Engineer: The target is HPr, a small bacterial protein that relays phosphate during sugar uptake.
Target sequence: MGRTKSSELEIVNPLGLHARAAAKLVGLANKYESEVWIGKDGQEVNGKSILGVLMLACGQGSRISLRVEGKDADKAHGALADLVGAGFGEI
The template is an 89-residue minibinder.
Starting binder sequence: SKSILIKMGIPKRVLKQLIELLEELIDDDDFEEAMEIIFQLASELGSLHPELKELVKEAIENRKDSDIVKEVAEKIIDMIEEEIKESED

The predicted pose of the binder on its target:
Amino acid sequence: MGRTKSSELEIVNPLGLHARAAAKLVGLANKYESEVWIGKDGQEVNGKSILGVLMLACGQGSRISLRVEGKDADKAHGALADLVGAGFGEI
Amino acid sequence: SKSILIKMGIPKRVLKQLIELLEELIDDDDFEEAMEIIFQLASELGSLHPELKELVKEAIENRKDSDIVKEVAEKIIDMIEEEIKESED
Repeated sequence: MGRTKSSELEIVNPLGLHARAAAKLVGLANKYESEVWIGKDGQEVNGKSILGVLMLACGQGSRISLRVEGKDADKAHGALADLVGAGFGEI
Repeated sequence: SKSILIKMGIPKRVLKQLIELLEELIDDDDFEEAMEIIFQLASELGSLHPELKELVKEAIENRKDSDIVKEVAEKIIDMIEEEIKESED
């Protein structure tokens, strides 16, 4: 019964997916039941894990994949994509 | 500390980013978010790092006391800084 929503996104803020941006991403992901997977360069991490997300080392201009799986996948994916597209509030 | 986090494969870059995050959160008085990060660290690392486990337990027991949450966050920062220092010596 779960749904899968996937897309590719670009990191647009100058500092990229640094500590505070990563915390915002992880915090938002944890509000949803769906699994959240963030990928870069063939590596996927759990988007609900602060350690996992920091391991990706995404700078400005990085392209990432966002894969969301679960009953609330569409809502979760939309919220997370909007956060990334807004540069984590830093632009 | 005996460089436990580094032996678990957590890069120094990530450890430095965690320090930066916690410092920014307590400097901004964002203690609810600081508590969330502390809880995530416990969830991911607490069974493997005894000192972290005890610090997080204190924060959880006192989560509504911003002074204690700040103090715990500062102690976690010190713990991570010590691990980085030991790995560089």
How does it sit?

Analyst: Two binder helices lie against the target. On helix 2, L21 nestles among the target's A19, R20, A23 and I50, V14, Q17 and L18 cover L54, and L25 lies on R20. Binder acids D28, D30 and E33 form salt bridges with R20. On helix 3, I37 and Q40 meet I50, L45 meets L51, and E44 H-bonds S49. P11, in a loop, rests on M55. Every structure and binding effect here is a computed prediction, not a measurement.

Engineer: Trial 1 combines R13M, L21V and D28N. R13's side chain H-bonds the backbone of L54, L21 fills the A19/R20/A23/I50 patch, and D28 pairs with R20. What happens?

Analyst: The trio ranks worse, so the template stays. M13 and N28 hold no lasting target contact, and V21 keeps only A19. A likely factor is charge: neutral N28 cannot form a salt bridge with R20.

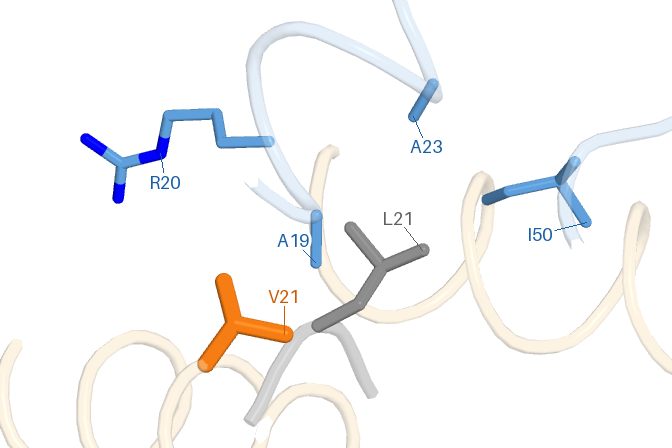
L21V, with the old side chain in gray, the new one in orange and target residues A19, R20, A23 and I50 in blue. In every panel, a dashed line is a polar contact in that particular model; only those that persist from model to model count as bonds in the text.

Engineer: Trial 2 brings L18H, Q40R and E44A. L18 touches L51 and L54, Q40 touches I50, and E44 H-bonds S49 while also contacting L51. Does the complex tolerate this?

Analyst: It is predicted to destabilize the complex by a large margin, and the template is kept. The model gives no trustworthy placement for this variant, so its new contacts cannot be read. One plausible problem is polarity, with H18 and R40 replacing side chains that lie on greasy residues.

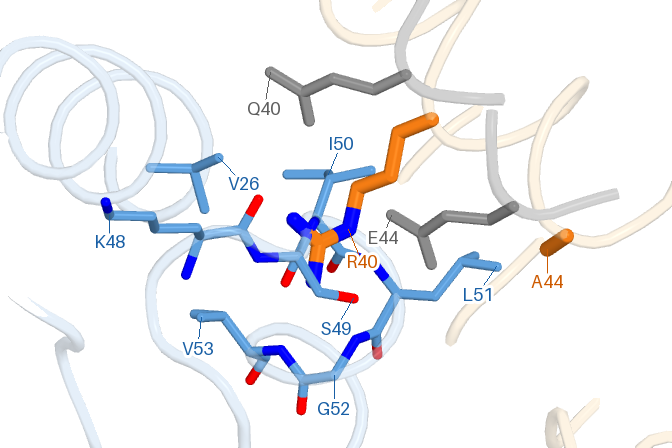
Q40R and E44A, with the variant laid onto the earlier design's pose, near target residues S49, I50 and L51.

Engineer: Trial 3 is Q17L, L21W and E44H. Q17 lies on L54; L21 and E44 have the contacts already described. How does it compare?

Analyst: This one is predicted to bind more weakly, and the template is unchanged. L17 still covers L54, and H44 retains E44's contacts with S49 and L51. W21 gains H18, A22 and L54 but gives up R20 and A23, while P11 loses M55. Perhaps the bulk of W disturbs its neighbors.

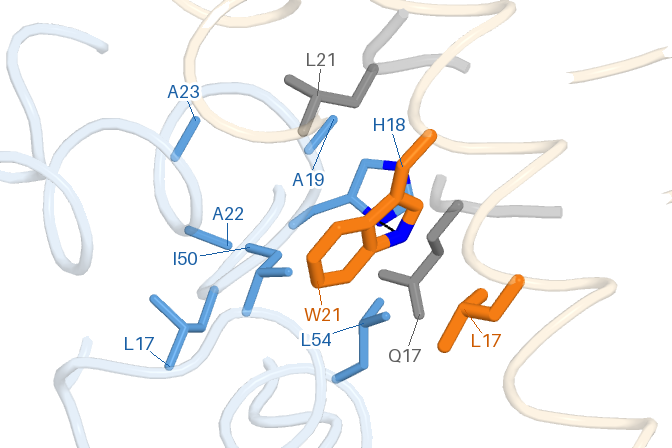
L21W and Q17L, beside target residues H18, A19, A22, I50 and L54.

Engineer: Trial 4 pairs Q17K with Q40L. Q17 touches L54 and Q40 touches I50. What do the predictions say?

Analyst: The pair is predicted to stabilize the complex, so both substitutions carry forward in a new template. K17 stays on L54 and adds an H-bond to its backbone; L40 covers V26 as well as I50. Greasy L plausibly suits that surface better than polar Q, though the two changes are not separated.

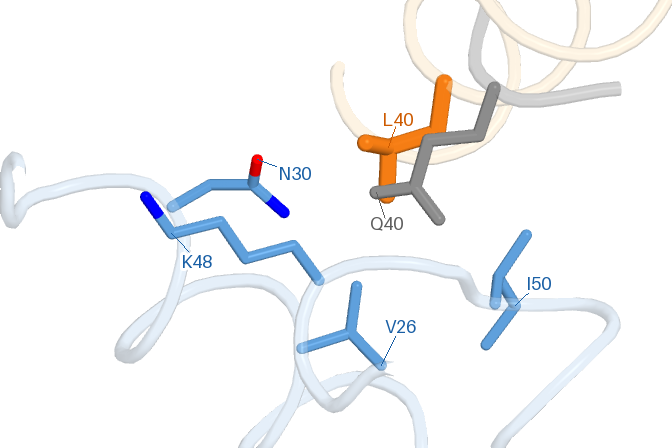
Q40L, near target residues V26, N30, K48 and I50.

Engineer: Trial 5 applies L21F, D28N and E44S to that template. L21 still spans A19, R20, A23 and I50, D28 pairs with R20, and E44 now H-bonds the backbone of I50 and L51 as well as S49. Does it hold up?

Analyst: It ranks worse, leaving the template in place. F21 reaches only A19 and R20, and N28 has no lasting contact. S44 keeps S49 and the I50 backbone but not the L51 backbone. Losing D28's negative charge beside R20 may contribute.

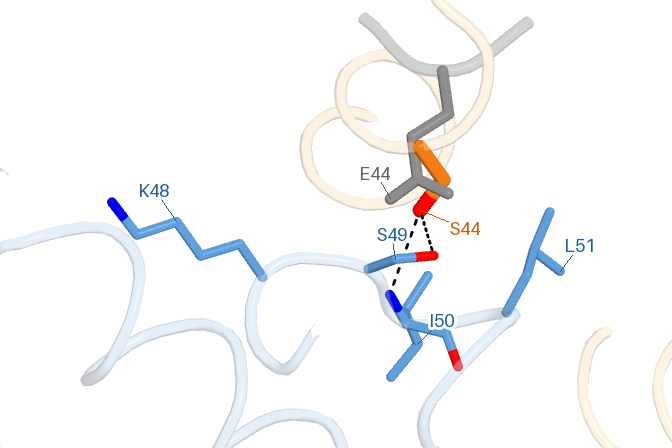
E44S, near target residues K48, S49, I50 and L51.

Engineer: Trial 6 is P11W with L41I. P11 sits on M55, and L41 only grazes I50. Where does that lead?

Analyst: The combination is computed to be strongly unfavorable, and the template stands. W11 leaves M55 for L51, I41 touches nothing steadily, and K17 loses L54. W is far larger than P, which may force the nearby contacts to shift.

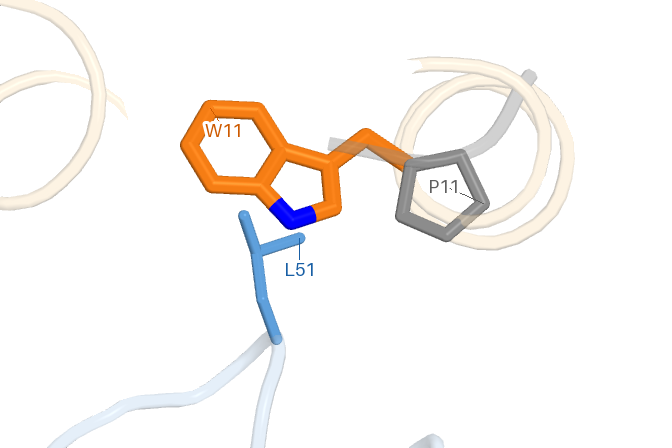
P11W, with the old binder laid onto the new pose, near target residue L51.

Engineer: Trial 7 takes D28M and L40F. D28 pairs with R20; L40 covers V26 and I50. Which way does it go?

Analyst: Much weaker binding is predicted, so neither substitution is kept. No reliable placement emerges, which leaves the new contacts unknown. M28 cannot supply the negative charge that D28 offers R20, but F40 could be just as responsible.

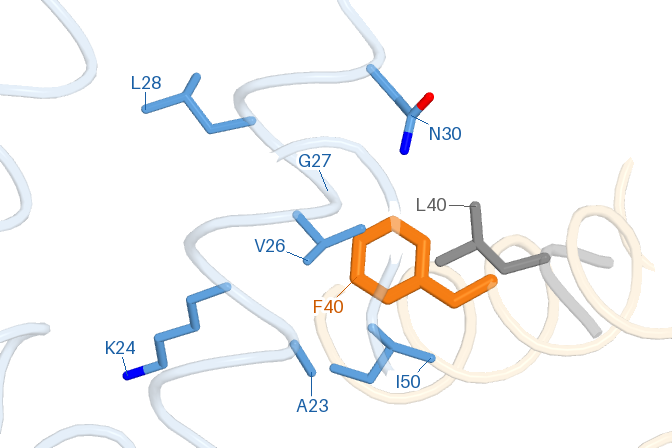
L40F, near target residues A23, V26, N30 and I50.

Engineer: Trial 8 is L21M plus E24D. L21 has its four-residue patch, and E24 sits at the edge of R20. Is this gentler pair accepted?

Analyst: No: it ranks far worse, and the template remains. M21 keeps only A19, D24 is still marginal at R20, and K17 no longer covers L54, though its H-bond persists. M is greasy like L, so polarity does not explain the drop; the lost contacts fit it, but not its size.

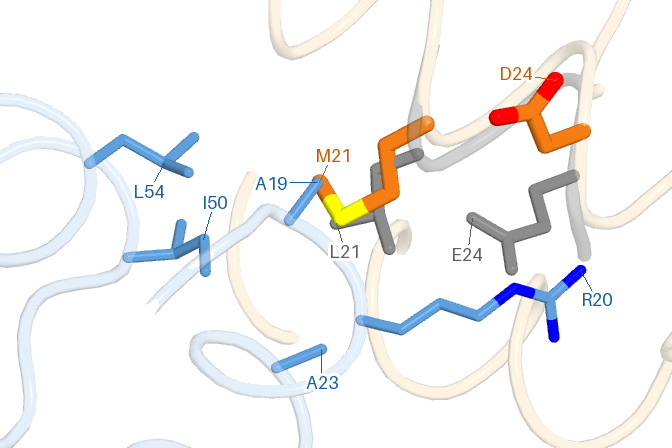
L21M and E24D, near target residues A19, R20, A23, I50 and L54.

Engineer: Trial 9 joins E33D and L45E. E33 forms a salt bridge with R20, and L45 lies against L51. What follows?

Analyst: The complex is predicted to be heavily destabilized, and the template is retained. Neither new side chain holds a steady contact, and L21 loses A23 and I50. Putting a charged E where L met greasy L51 is a likely cost, while D33, though still acidic, is shorter than E.

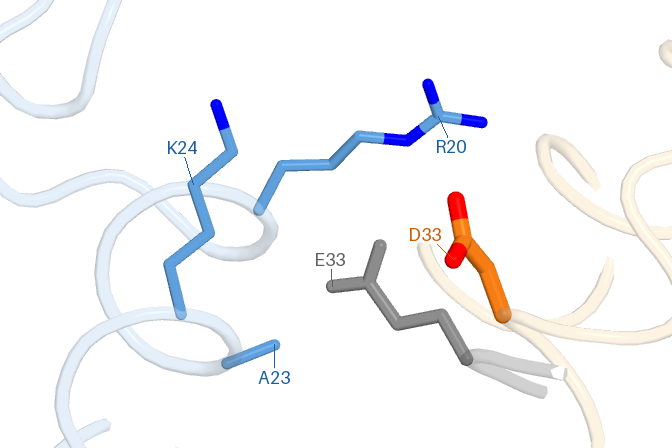
E33D, near target residues R20, A23 and K24.

Engineer: Trial 10 is L21F with E24K. L21 covers its usual patch, and E24 is a marginal neighbor of R20. And the result?

Analyst: It is computed to be very unfavorable, so the template does not change. F21 again keeps A19 and R20 without A23 or I50. K24 makes no steady contact, L25 comes off R20, and K17 loses L54. K24 also places positive charge near positive R20, a probable source of repulsion.

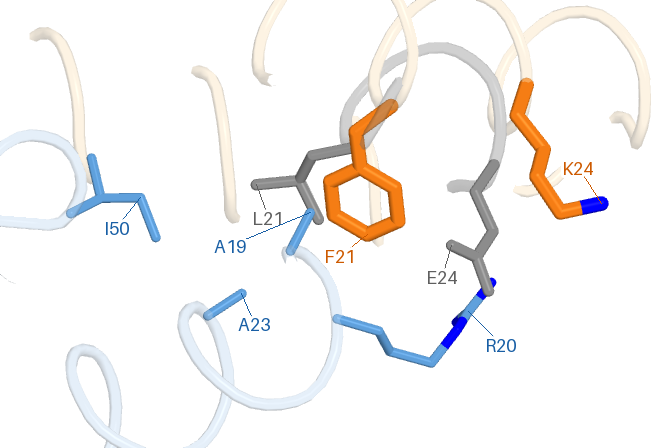
L21F and E24K, near target residues A19, R20, A23 and I50.

Engineer: Trial 11 has D30S, E33Q and L40A. D30 and E33 both pair with R20, and L40 covers V26 and I50. How does the template compare?

Analyst: The template ranks far better and stays. S30 and Q33 merely skirt R20, and A40 makes only slight contact around V26 and I50. A is probably too small to cover what L covered, but two acids vanish at the same time.

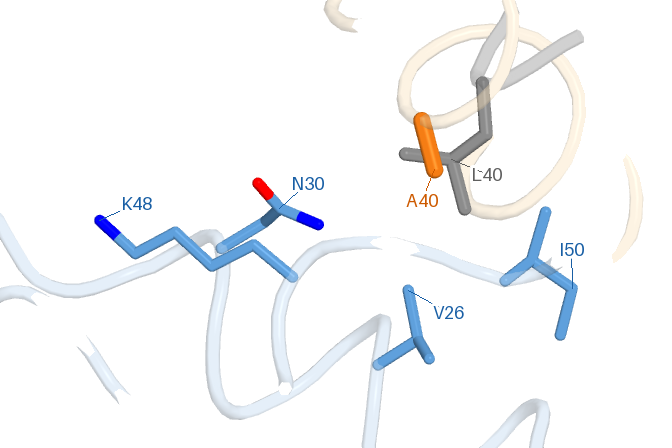
L40A, near target residues V26, N30, K48 and I50.

Engineer: Trial 12 is K17Q and L25V. K17 covers L54 and H-bonds its backbone; L25 lies on R20. Does either matter?

Analyst: Together they are predicted to make almost no difference, and the template is kept. Q17 still covers L54, V25 only skims R20, and R13 regains an H-bond to the backbone of L54. That bond may offset the one lost with K17.

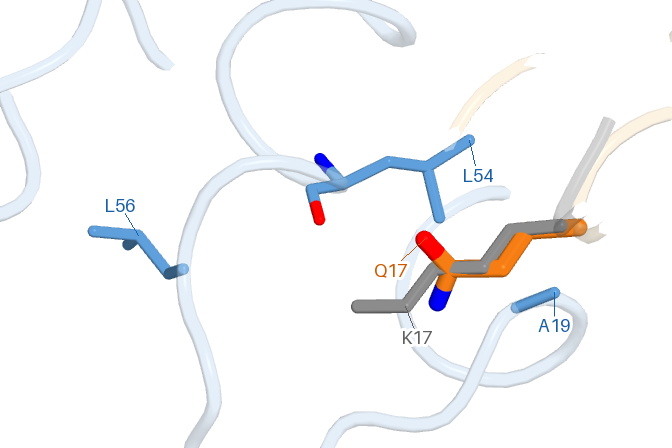
K17Q, near target residues A19, L54 and L56.

Engineer: Trial 13 groups K12V, L25G and E44D. K12 touches nothing steadily, L25 lies on R20, and E44 binds S49, L51 and nearby backbone. What changes?

Analyst: Binding is predicted to be far weaker, and the template holds its place. V12 is as idle as K12, and D44 reproduces E44's listed contacts. G25 loses R20, plausibly because G has no side chain to cover it.

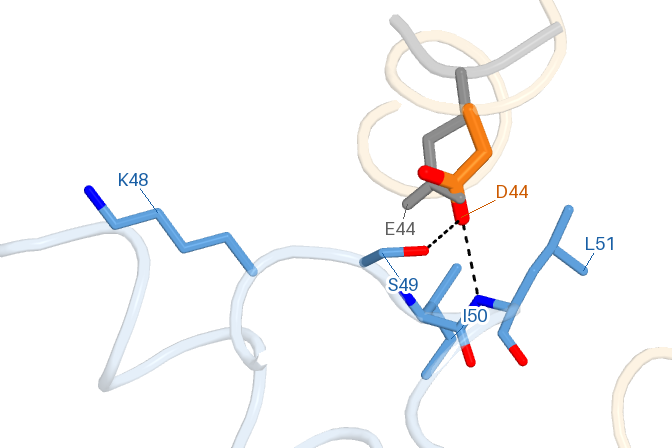
E44D, near target residues K48, S49, I50 and L51.

Engineer: Trial 14 is E33G and E44Q. E33 pairs with R20, and E44 has the contacts just described. Is the pair tolerated?

Analyst: It ranks worse, so the template continues. G33 has no steady contact. Q44 still H-bonds S49 but loses L51 and both backbone H-bonds. The missing negative charge opposite R20 is a reasonable suspect, alongside the losses at 44.

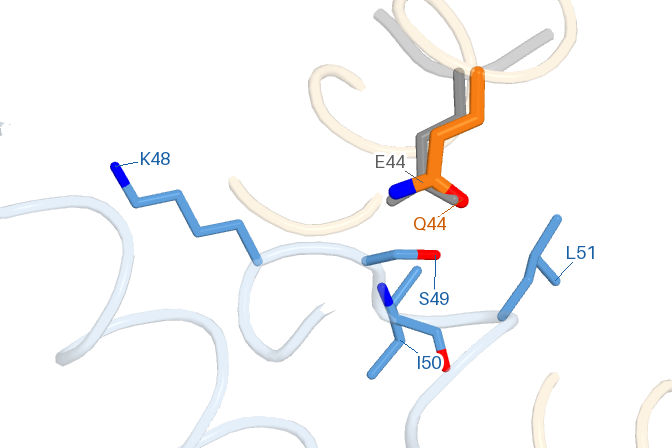
E44Q, near target residues K48, S49, I50 and L51.

Engineer: Trial 15 sets L21A, E44D and L45M together. L21 and E44 are in their familiar places, and L45 meets L51. What is the outcome?

Analyst: The set is predicted to bind more weakly, and the template is untouched. A21 and M45 make only slight contact, while D44 again matches E44. K17 loses L54, and D28 loses R20. A21 is probably too small to fill L21's patch.

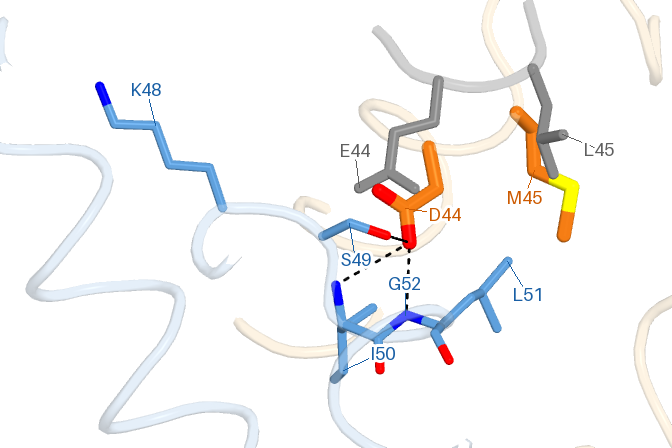
E44D and L45M, near target residues S49, I50 and L51.

Engineer: Trial 16 is D30A, E36N and F39M. D30 pairs with R20; E36 and F39 have no steady target contact. Where does this land?

Analyst: It ranks better, and all three substitutions enter the template. A30 only brushes R20, while N36 and M39 remain without steady contacts. R20 still has other acids nearby, which may make D30 dispensable. The contacts do not explain the gain itself, or show which substitution brings it.

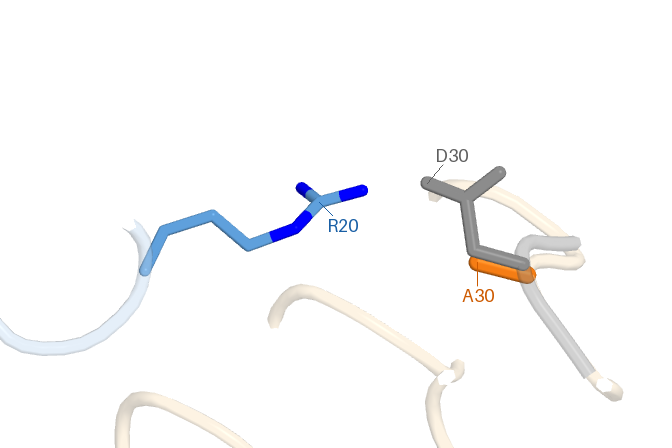
D30A, near target residue R20.

Engineer: So which design is best overall?

Analyst: The template after trial 16, which is predicted to bind far more tightly than the start. It carries Q17K, D30A, E36N, F39M and Q40L.
Final binder sequence: SKSILIKMGIPKRVLKKLIELLEELIDDDAFEEAMNIIMLLASELGSLHPELKELVKEAIENRKDSDIVKEVAEKIIDMIEEEIKESED

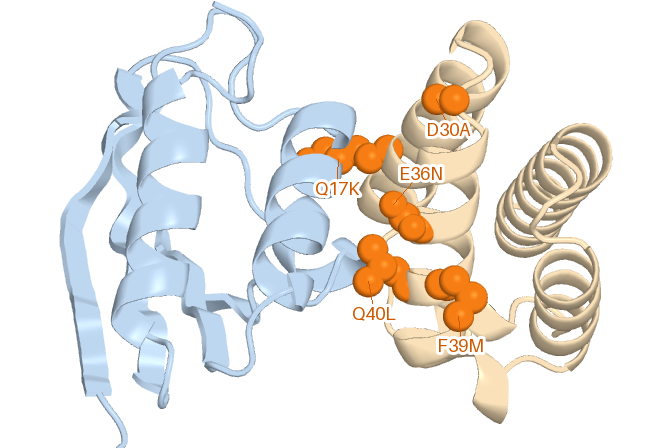
The whole final complex, with the target in pale blue, the binder in pale orange and the side chains that differ from the start as orange spheres.

Engineer: What does this target want from a binder?

Analyst: The predictions favor a greasy stripe with acids beside it. L21 belongs against A19, R20 and A23: V, W, F, M and A all appear there in losing combinations, though never alone. At 40, L facing V26 and I50 accompanies a gain, while R, F and A accompany large losses. Keeping L18 on L54, L45 on L51 and P11 on M55 is also favored.

Around R20, acids suit the target's positive charge. D28 and E33 are worth keeping, and a positive residue at 24 is best avoided. D30 looks expendable in the final setting. L25 covers R20 too; V there passes with little change, whereas G sits in a much worse set.

E44 is the sensible choice beside S49 and L51, but D and H keep much the same contacts and still sit in losing sets, so its own weight is unsettled. So is K17's, since Q returns there at little predicted cost. Nearly every lesson comes from grouped substitutions, so single changes at 21, 40 and 44 would teach the most.